How does a small protein grip a surface that mixes charged side chains, which favor water, with oily and aromatic ones, which favor burial? That is the problem this tail assembly chaperone sets an 87-residue minibinder. All structures here are models, and computation, not experiment, decides whether a swap strengthens, weakens or maintains binding.

Target: MKKLPAIELKEYEIDEVDGEFVHNVTNTERHPLFFNNKSMLVGKQYGILEKGLEQELFSMLGVVDKKAIKSFTNGDEVDSEQVIKITELLSIDHMKDIIWLAFVGAKNGECYDLEEFKEKYDEDFQTTLGVYMEVLMSNFKENNQPNAFKTGLAKSVASLGGKK

Starting binder, the first baseline: SLAEEEIYKLVLQIKDRPRGNEGVLAKIKSAFSKLPQEEVIEVKERLLRRVKRRRQRLKLRTVVHNVVLAKNDEELLKQRVKVKKAN

Computed backbone of the complex, before any changes:
């Protein structure tokens, strides 16, 4: 069976102890991620995803080295120049939107709204980027039909190389 | 007040920062040090109530979202039934 990516969502309260604000994590939940047709429907309804994940991946491949993308997926250290390129292309807020769509797709029944999800999702940029990349890559690995992915990539490369 | 609003925005930033909230907490402490001592307790209590009310509003948004989500699930199920009957 395919192993799904997963995230943690935290509930916490802000209290005062000895004159200082304190964050207390009161619960931690682990949730699977699966970007599917439900994710697509909700993404279009929320205005998050106009052209689909395939176009999002192609935009990334046009800017970021394949080695850097592989390193993000594996959680390896990535060159600072590539991180800067990614931060110019993507906001952490947009990556959270896509992760949320995968969270919705994996649920049977009720789940958190986007804004409550973002309140409970408490990870840094690098962790979020890794999860985001894993969602993208696992979707295309599952649908790794050579013609669909290779055709889109070949068209992008041919478009760039054919203009002289 | 402007000072209280600034502190409120800083408190909200804590939830969006995994680890290393030390800078935000230091800014909050600095902002409170500029207030008269007799106001500090009341301001803290008001800010905690604002945070709690914000959480309640977010939970209400989830209630509305789940109504929409149930409609989406019904639509997807109808599409599956149509495909099975066509086969």
């Amino acid at each position: 069976m395919k192993k799904l990516p997963a995230i943690e969502l935290k509930e916490y309260e802000i209290d005062e102890v000895d004159g200082e604000f304190v964050h207390n994590v009161t619960n931690t939940e682990r949730h699977p991620l699966f970007f599917n047709n439900k994710s697509m429907l909700v993404g279009k309804q929320y205005g998050i995803l106009e052209k689909g994940l395939e176009q999002e991946l192609f935009s990334m491949l046009g800017v970021v080295d394949k080695k850097a993308i592989k390193s993000f997926t594996n959680g390896d250290e990535v060159d600072s120049e590539q991180v800067i390129k990614i931060t110019e292309l993507l906001s952490i807020d947009h990556m959270k939107d896509i992760i949320w769509l995968a969270f919705v797709g994996a649920k049977n029944g009720e789940c958190y709204d986007l804004e409550e999800f973002k309140e409970k999702y408490d990870e840094d940029f690098q962790t979020t980027l890794g999860v985001y990349m894993e969602v993208l890559m696992s979707n295309f690995k599952e649908n790794n039909q050579p013609n669909a992915f290779k055709t889109g990539l070949a068209k992008s490369v041919a478009s760039l190389g054919g203009k002289k | 007040s402007l000072a209280e609003e600034e502190i409120y925005k800083l408190v909200l930033q804590i939830k969006d920062r995994p680890r290393g909230n030390e800078g935000v907490l230091a800014k909050i402490k600095s902002a409170f040090s500029k207030l008269p001592q007799e106001e500090v307790i009341e301001v803290k209590e008001r800010l905690l109530r604002r945070v709690k009310r914000r959480r309640q509003r977010l939970k209400l948004r989830t209630v509305v979202h789940n109504v929409v989500l149930a409609k989406n699930d019904e639509e997807l199920l109808k599409q599956r039934v149509k495909v099975k009957k066509a086969n």

What does P18K/L25V do? The binder's loop residue P18 has no lasting contact, and L25, in helix 2, grazes target F21. The pair is predicted to be very harmful, and no reliable pose emerges. Such sparse contacts do not explain the loss, though the smaller valine may disturb the binder's own packing.

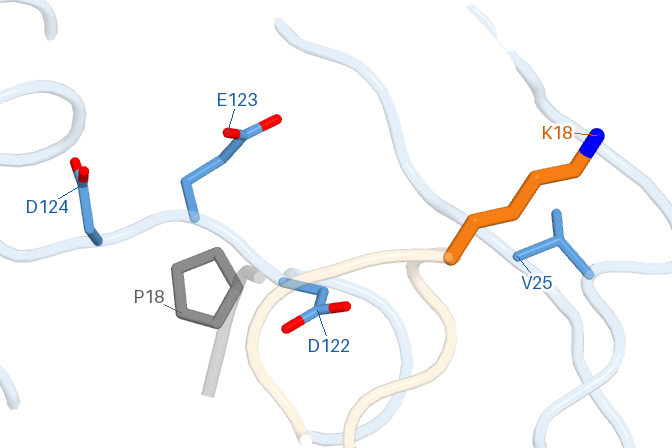
P18K, overlaid on the baseline pose near target V25, D122, E123 and D124, with the old side chain gray, the new one orange and target residues blue. Here and below, any dashes link polar atoms that lie close in one sampled model; the text counts only contacts that most of the models share.

How does R19K/H65F compare? Loop residue R19 makes no regular contact, while H65, in helix 4, hydrogen-bonds to target Y46 and rests against W100, C111 and D113. This candidate is a better predicted binder and becomes the baseline. K19 stays free, whereas F65 trades the hydrogen bond for wider packing that adds target V42, V104 and Y112. A nonpolar ring plausibly suits this largely hydrophobic pocket, although the swaps are not tested separately.

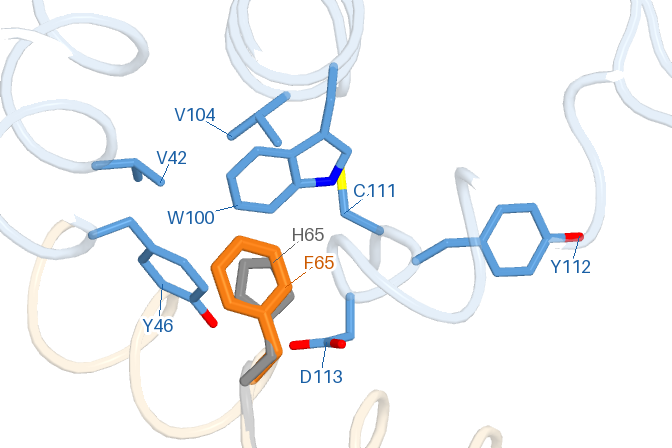
H65F among target V42, Y46, W100, V104, C111, Y112 and D113.

Does R80Y/K84V matter, given that neither helix 5 residue holds on to the target? The pair is predicted to be helpful and is carried forward. Y80 hydrogen-bonds to target D113, while V84 finds no stable partner. Binder L77 now packs against target V42 and Q45, and binder V81 against Q45, as F65 lets go of target V42 and N72 of target L41 and Q45. The gain may come from helix 5 settling against the target.

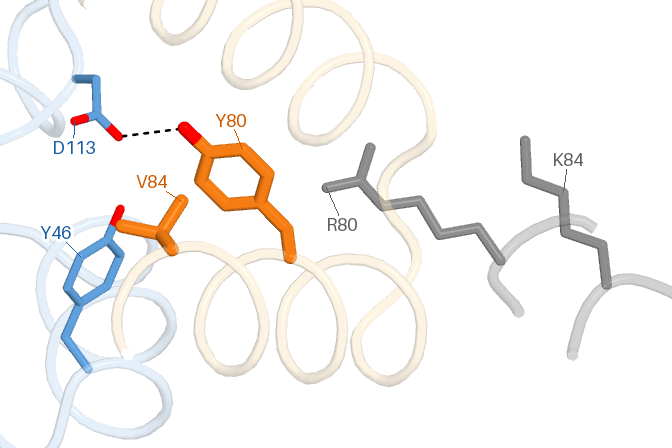
R80Y/K84V near target Y46 and D113, with the old binder overlaid on the new pose.

What about R17Y/P18K, in the loop where R17 brushes target D122 and P18 is unengaged? The swaps are predicted to be harmless, and the baseline stands. Y17 skims target H23, K18 stays free, and binder I14 gains a backbone hydrogen bond to H23. Since P18K is tolerated here, L25V is the likelier cause of the earlier loss, though the backgrounds differ.

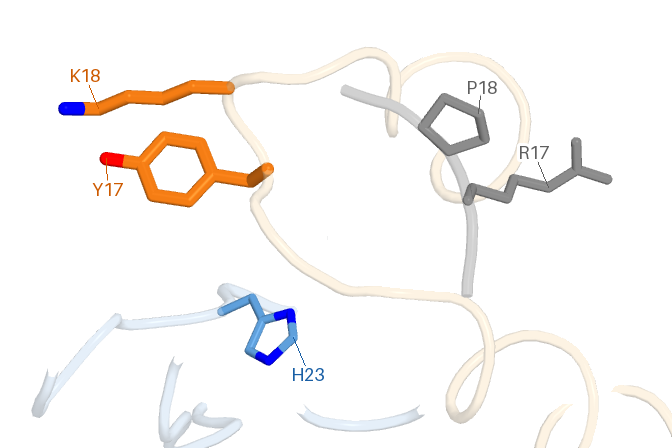
R17Y/P18K near target H23, with the old binder overlaid on the new pose.

Where does L48R/R54H lead? L48, in helix 3, lies against target I14 and F21, and R54, in helix 4, forms a salt bridge with target E119. The candidate ties the baseline in silico and is not adopted. R48 pairs with target E16 and H54 hydrogen-bonds to E119, so new polar contacts may offset those surrendered.

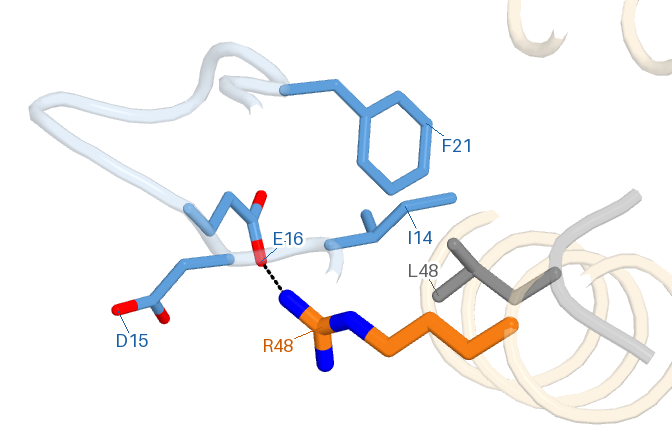
L48R near target I14, D15, E16 and F21.

What follows from K44D/K59W? K44, in helix 3, packs against target E16 and F21, pairs with the charge of E16 and hydrogen-bonds to the G19 backbone. K59, in helix 4, just reaches target E116. The result is a far poorer predicted binder with no dependable pose. Both swaps remove positive charge near glutamates, and either aspartate's repulsion or tryptophan's bulk could compound that.

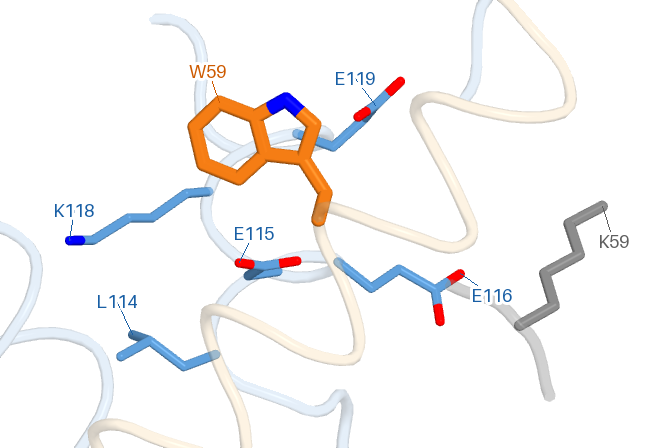
K59W, overlaid on the baseline pose near target L114, E115, E116, K118 and E119.

How does F32Y/F65M fare? F32, in helix 2, leans on target F21, and F65 sits against target W100, C111, Y112 and D113. The candidate underperforms in silico. Y32 retains its partner and binder R17 picks up target E123, but M65 loses C111. Flexible methionine may fit the pocket less well, or the added hydroxyl at position 32 may be unwelcome.

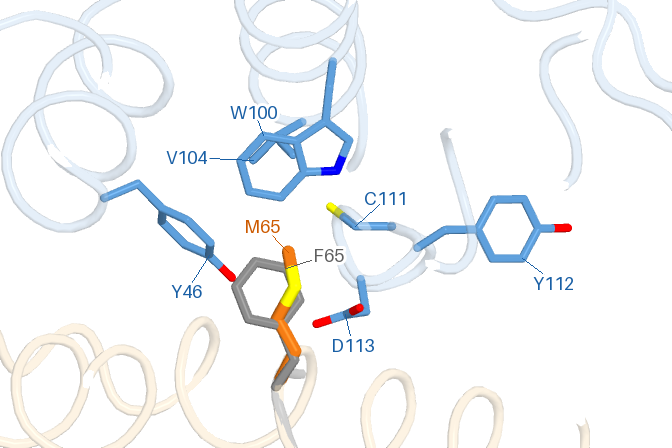
F65M among target Y46, W100, V104, C111, Y112 and D113.

What of K59F/K78M, where K59 grazes target E116 and K78, in helix 5, grazes target Q45? The pair is predicted to be harmful. Both replacements touch the same partners just as lightly, so the contacts offer no explanation. Losing positive charge beside an acidic surface is one possibility.

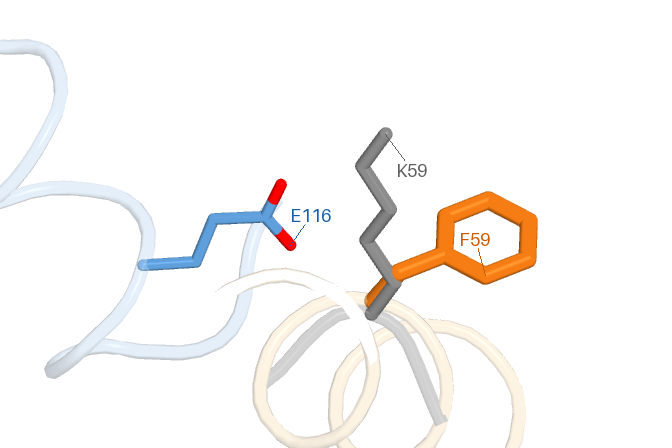
K59F beside target E116.

What happens with K15E/F32H? Loop residue K15 lightly touches target H23, K118, E119, Y121 and D122, while F32 rests on target F21. This candidate underperforms badly in silico and yields no trustworthy pose. Glutamate could be repelled by the nearby acids, and histidine makes position 32 more polar, as tyrosine did. Either could be responsible.

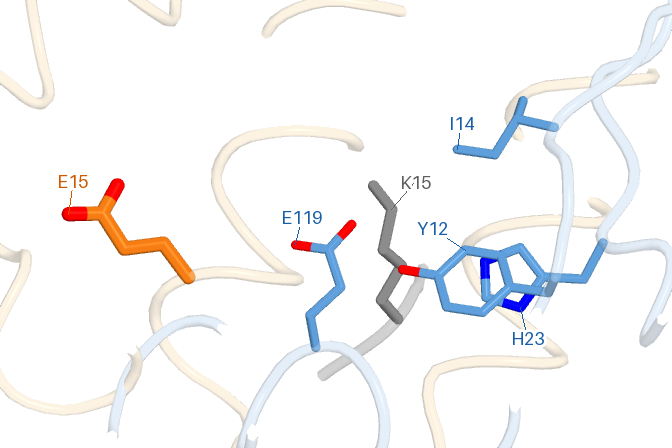
K15E, overlaid on the baseline pose near target Y12, I14, H23 and E119.

And D16A/F65L, which alters an unengaged loop aspartate and the ring lying against target W100, C111, Y112 and D113? It is predicted to be harmless, leaving the baseline in place. L65 keeps only C111, but A16 makes backbone hydrogen bonds with target H23 and D122, as binder I14 does with H23. Binder N66 trades packing on target E110 for a bond to its backbone and contact with G109. These gains may compensate, and a ring at position 65 appears not to be indispensable.

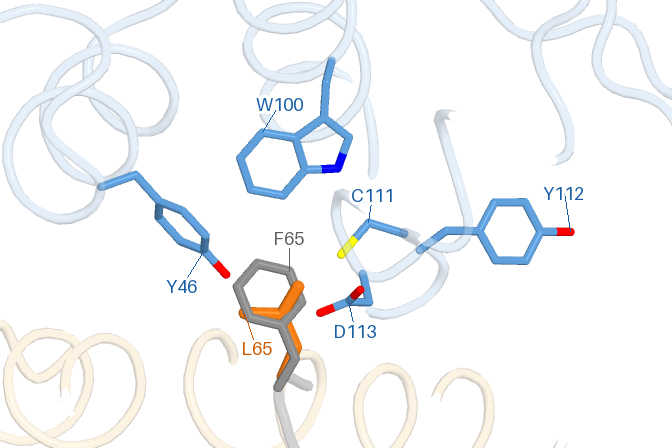
F65L among target Y46, W100, C111, Y112 and D113.

What comes of K29E/K44L? K29, in helix 2, forms a salt bridge with target E20, and K44 engages target E16, G19 and F21. The candidate outperforms the baseline in silico and replaces it. Neither new residue holds a contact, and the pose shifts. Binder V11 and I28 leave target F21, and binder I14 leaves H23, while P18 meets target E11 and K59 forms a salt bridge with target E116. Releasing one patch may let helix 4 seat better. Losing the K44 salt bridge therefore seems insufficient to explain the K44D/K59W result.

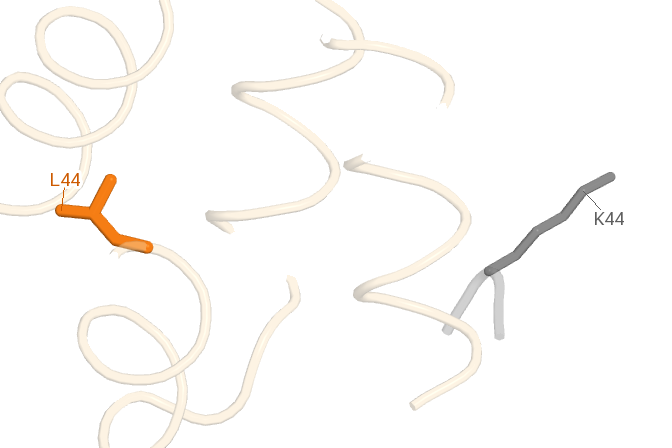
K44L, with the old binder overlaid on the new pose and no target residue near enough to draw.

What is the effect of F65Y/V84A? F65 now contacts target W100, V104, C111, Y112 and D113, and V84 brushes target Y46. The pair is predicted to be severely harmful. Y65 loses V104, A84 merely skims target D113, and binder N66 stops packing on C111, although R55 gains a salt bridge to target E11. The pocket may resist a polar group, consistent with phenylalanine's gain over histidine, but V84A could contribute.

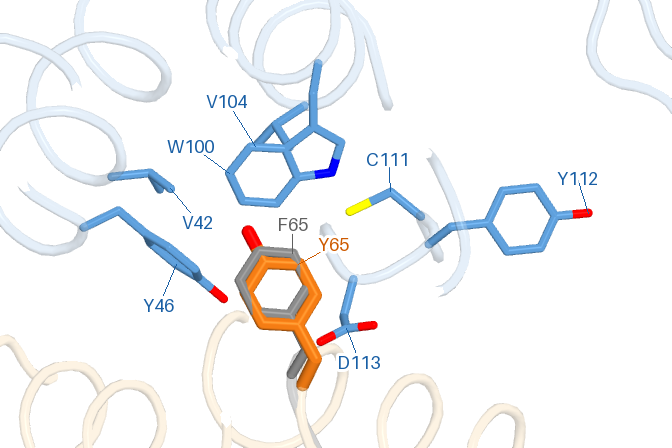
F65Y among target V42, Y46, W100, V104, C111, Y112 and D113.

Does S30E/R54K change anything? S30, in helix 2, has no regular partner, while R54 bridges target E115 and E119. Predicted binding is about the same, so the baseline stays. E30 remains free and K54 holds only E119, suggesting that the link to E115 is dispensable.

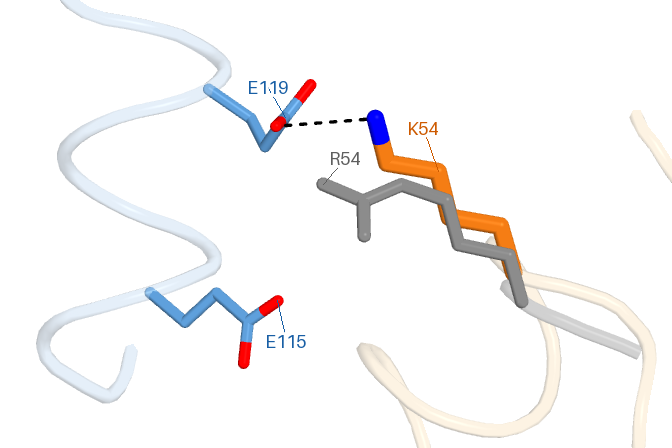
R54K beside target E115 and E119.

How does T62W/V81Y turn out? T62, in helix 4, packs against target Y112 and hydrogen-bonds to E116 and the D113 backbone. V81, in helix 5, rests on target Q45 and Y46. This is a much poorer predicted binder, with no credible pose. Large rings probably crowd one or both close-fitting sites, and tryptophan removes threonine's hydroxyl.

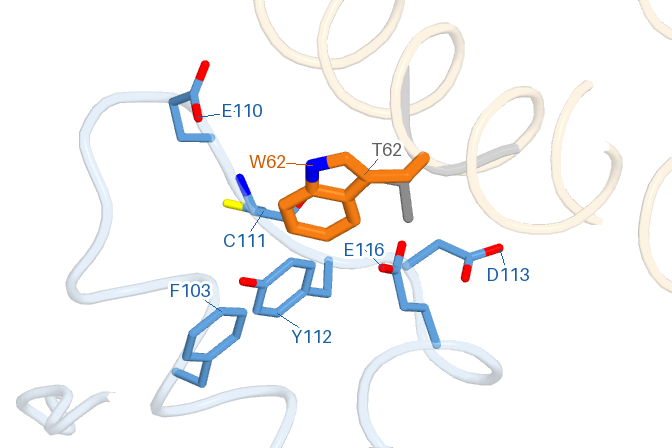
T62W, overlaid on the baseline pose near target F103, E110, C111, Y112, D113 and E116.

What does K59R/V81I bring? K59 pairs with target E116 but lies near the like-charged K120, and V81 meets target Q45 and Y46. The swaps are predicted to be harmless and are not retained. R59 adds a salt bridge to target E11 while staying near K120, and I81 keeps valine's partners. Conserving charge and branched shape probably preserves the fit.

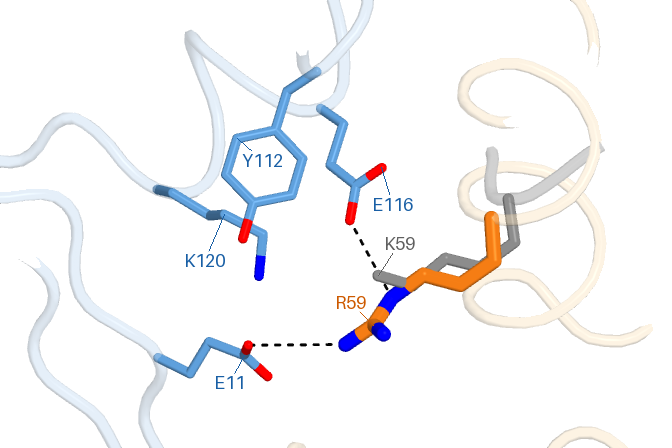
K59R near target E11, Y112, E116 and K120.

The best design overall carries R19K/K29E/K44L/H65F/R80Y/K84V and is a far better predicted binder than the start, with a confidently modelled interface.

Final binder: SLAEEEIYKLVLQIKDRPKGNEGVLAKIESAFSKLPQEEVIEVLERLLRRVKRRRQRLKLRTVVFNVVLAKNDEELLKQYVKVVKAN

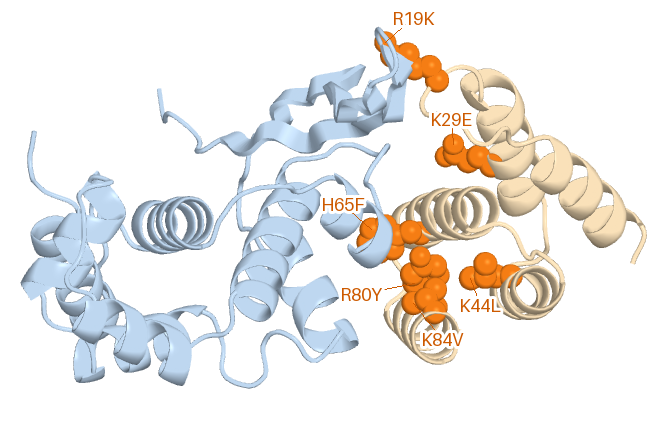
The final complex, with the target pale blue, the binder pale orange and side chains that differ from the start as orange spheres.

The predictions favor an interface carried by helices 4 and 5. Binder position 65 suits a nonpolar side chain, preferably phenylalanine, in the pocket around target W100, V104, C111 and Y112. Nearby, compact, polar T62 and N66 hydrogen-bond to the target backbone. Basic residues at 54, 59 and 61 complement target D113, E115, E116 and E119, though position 54 also tolerates histidine. In helix 5, aliphatic residues at 77 and 81 cover target V42, Q45 and Y46, while Y80 bonds to D113. Contacts around target F21 appear expendable.

With the caution that every swap was tested in a pair, the predictions argue against tyrosine or methionine at 65, bulky rings at 59, 62 and 81, and acidic residues facing the target's own acids.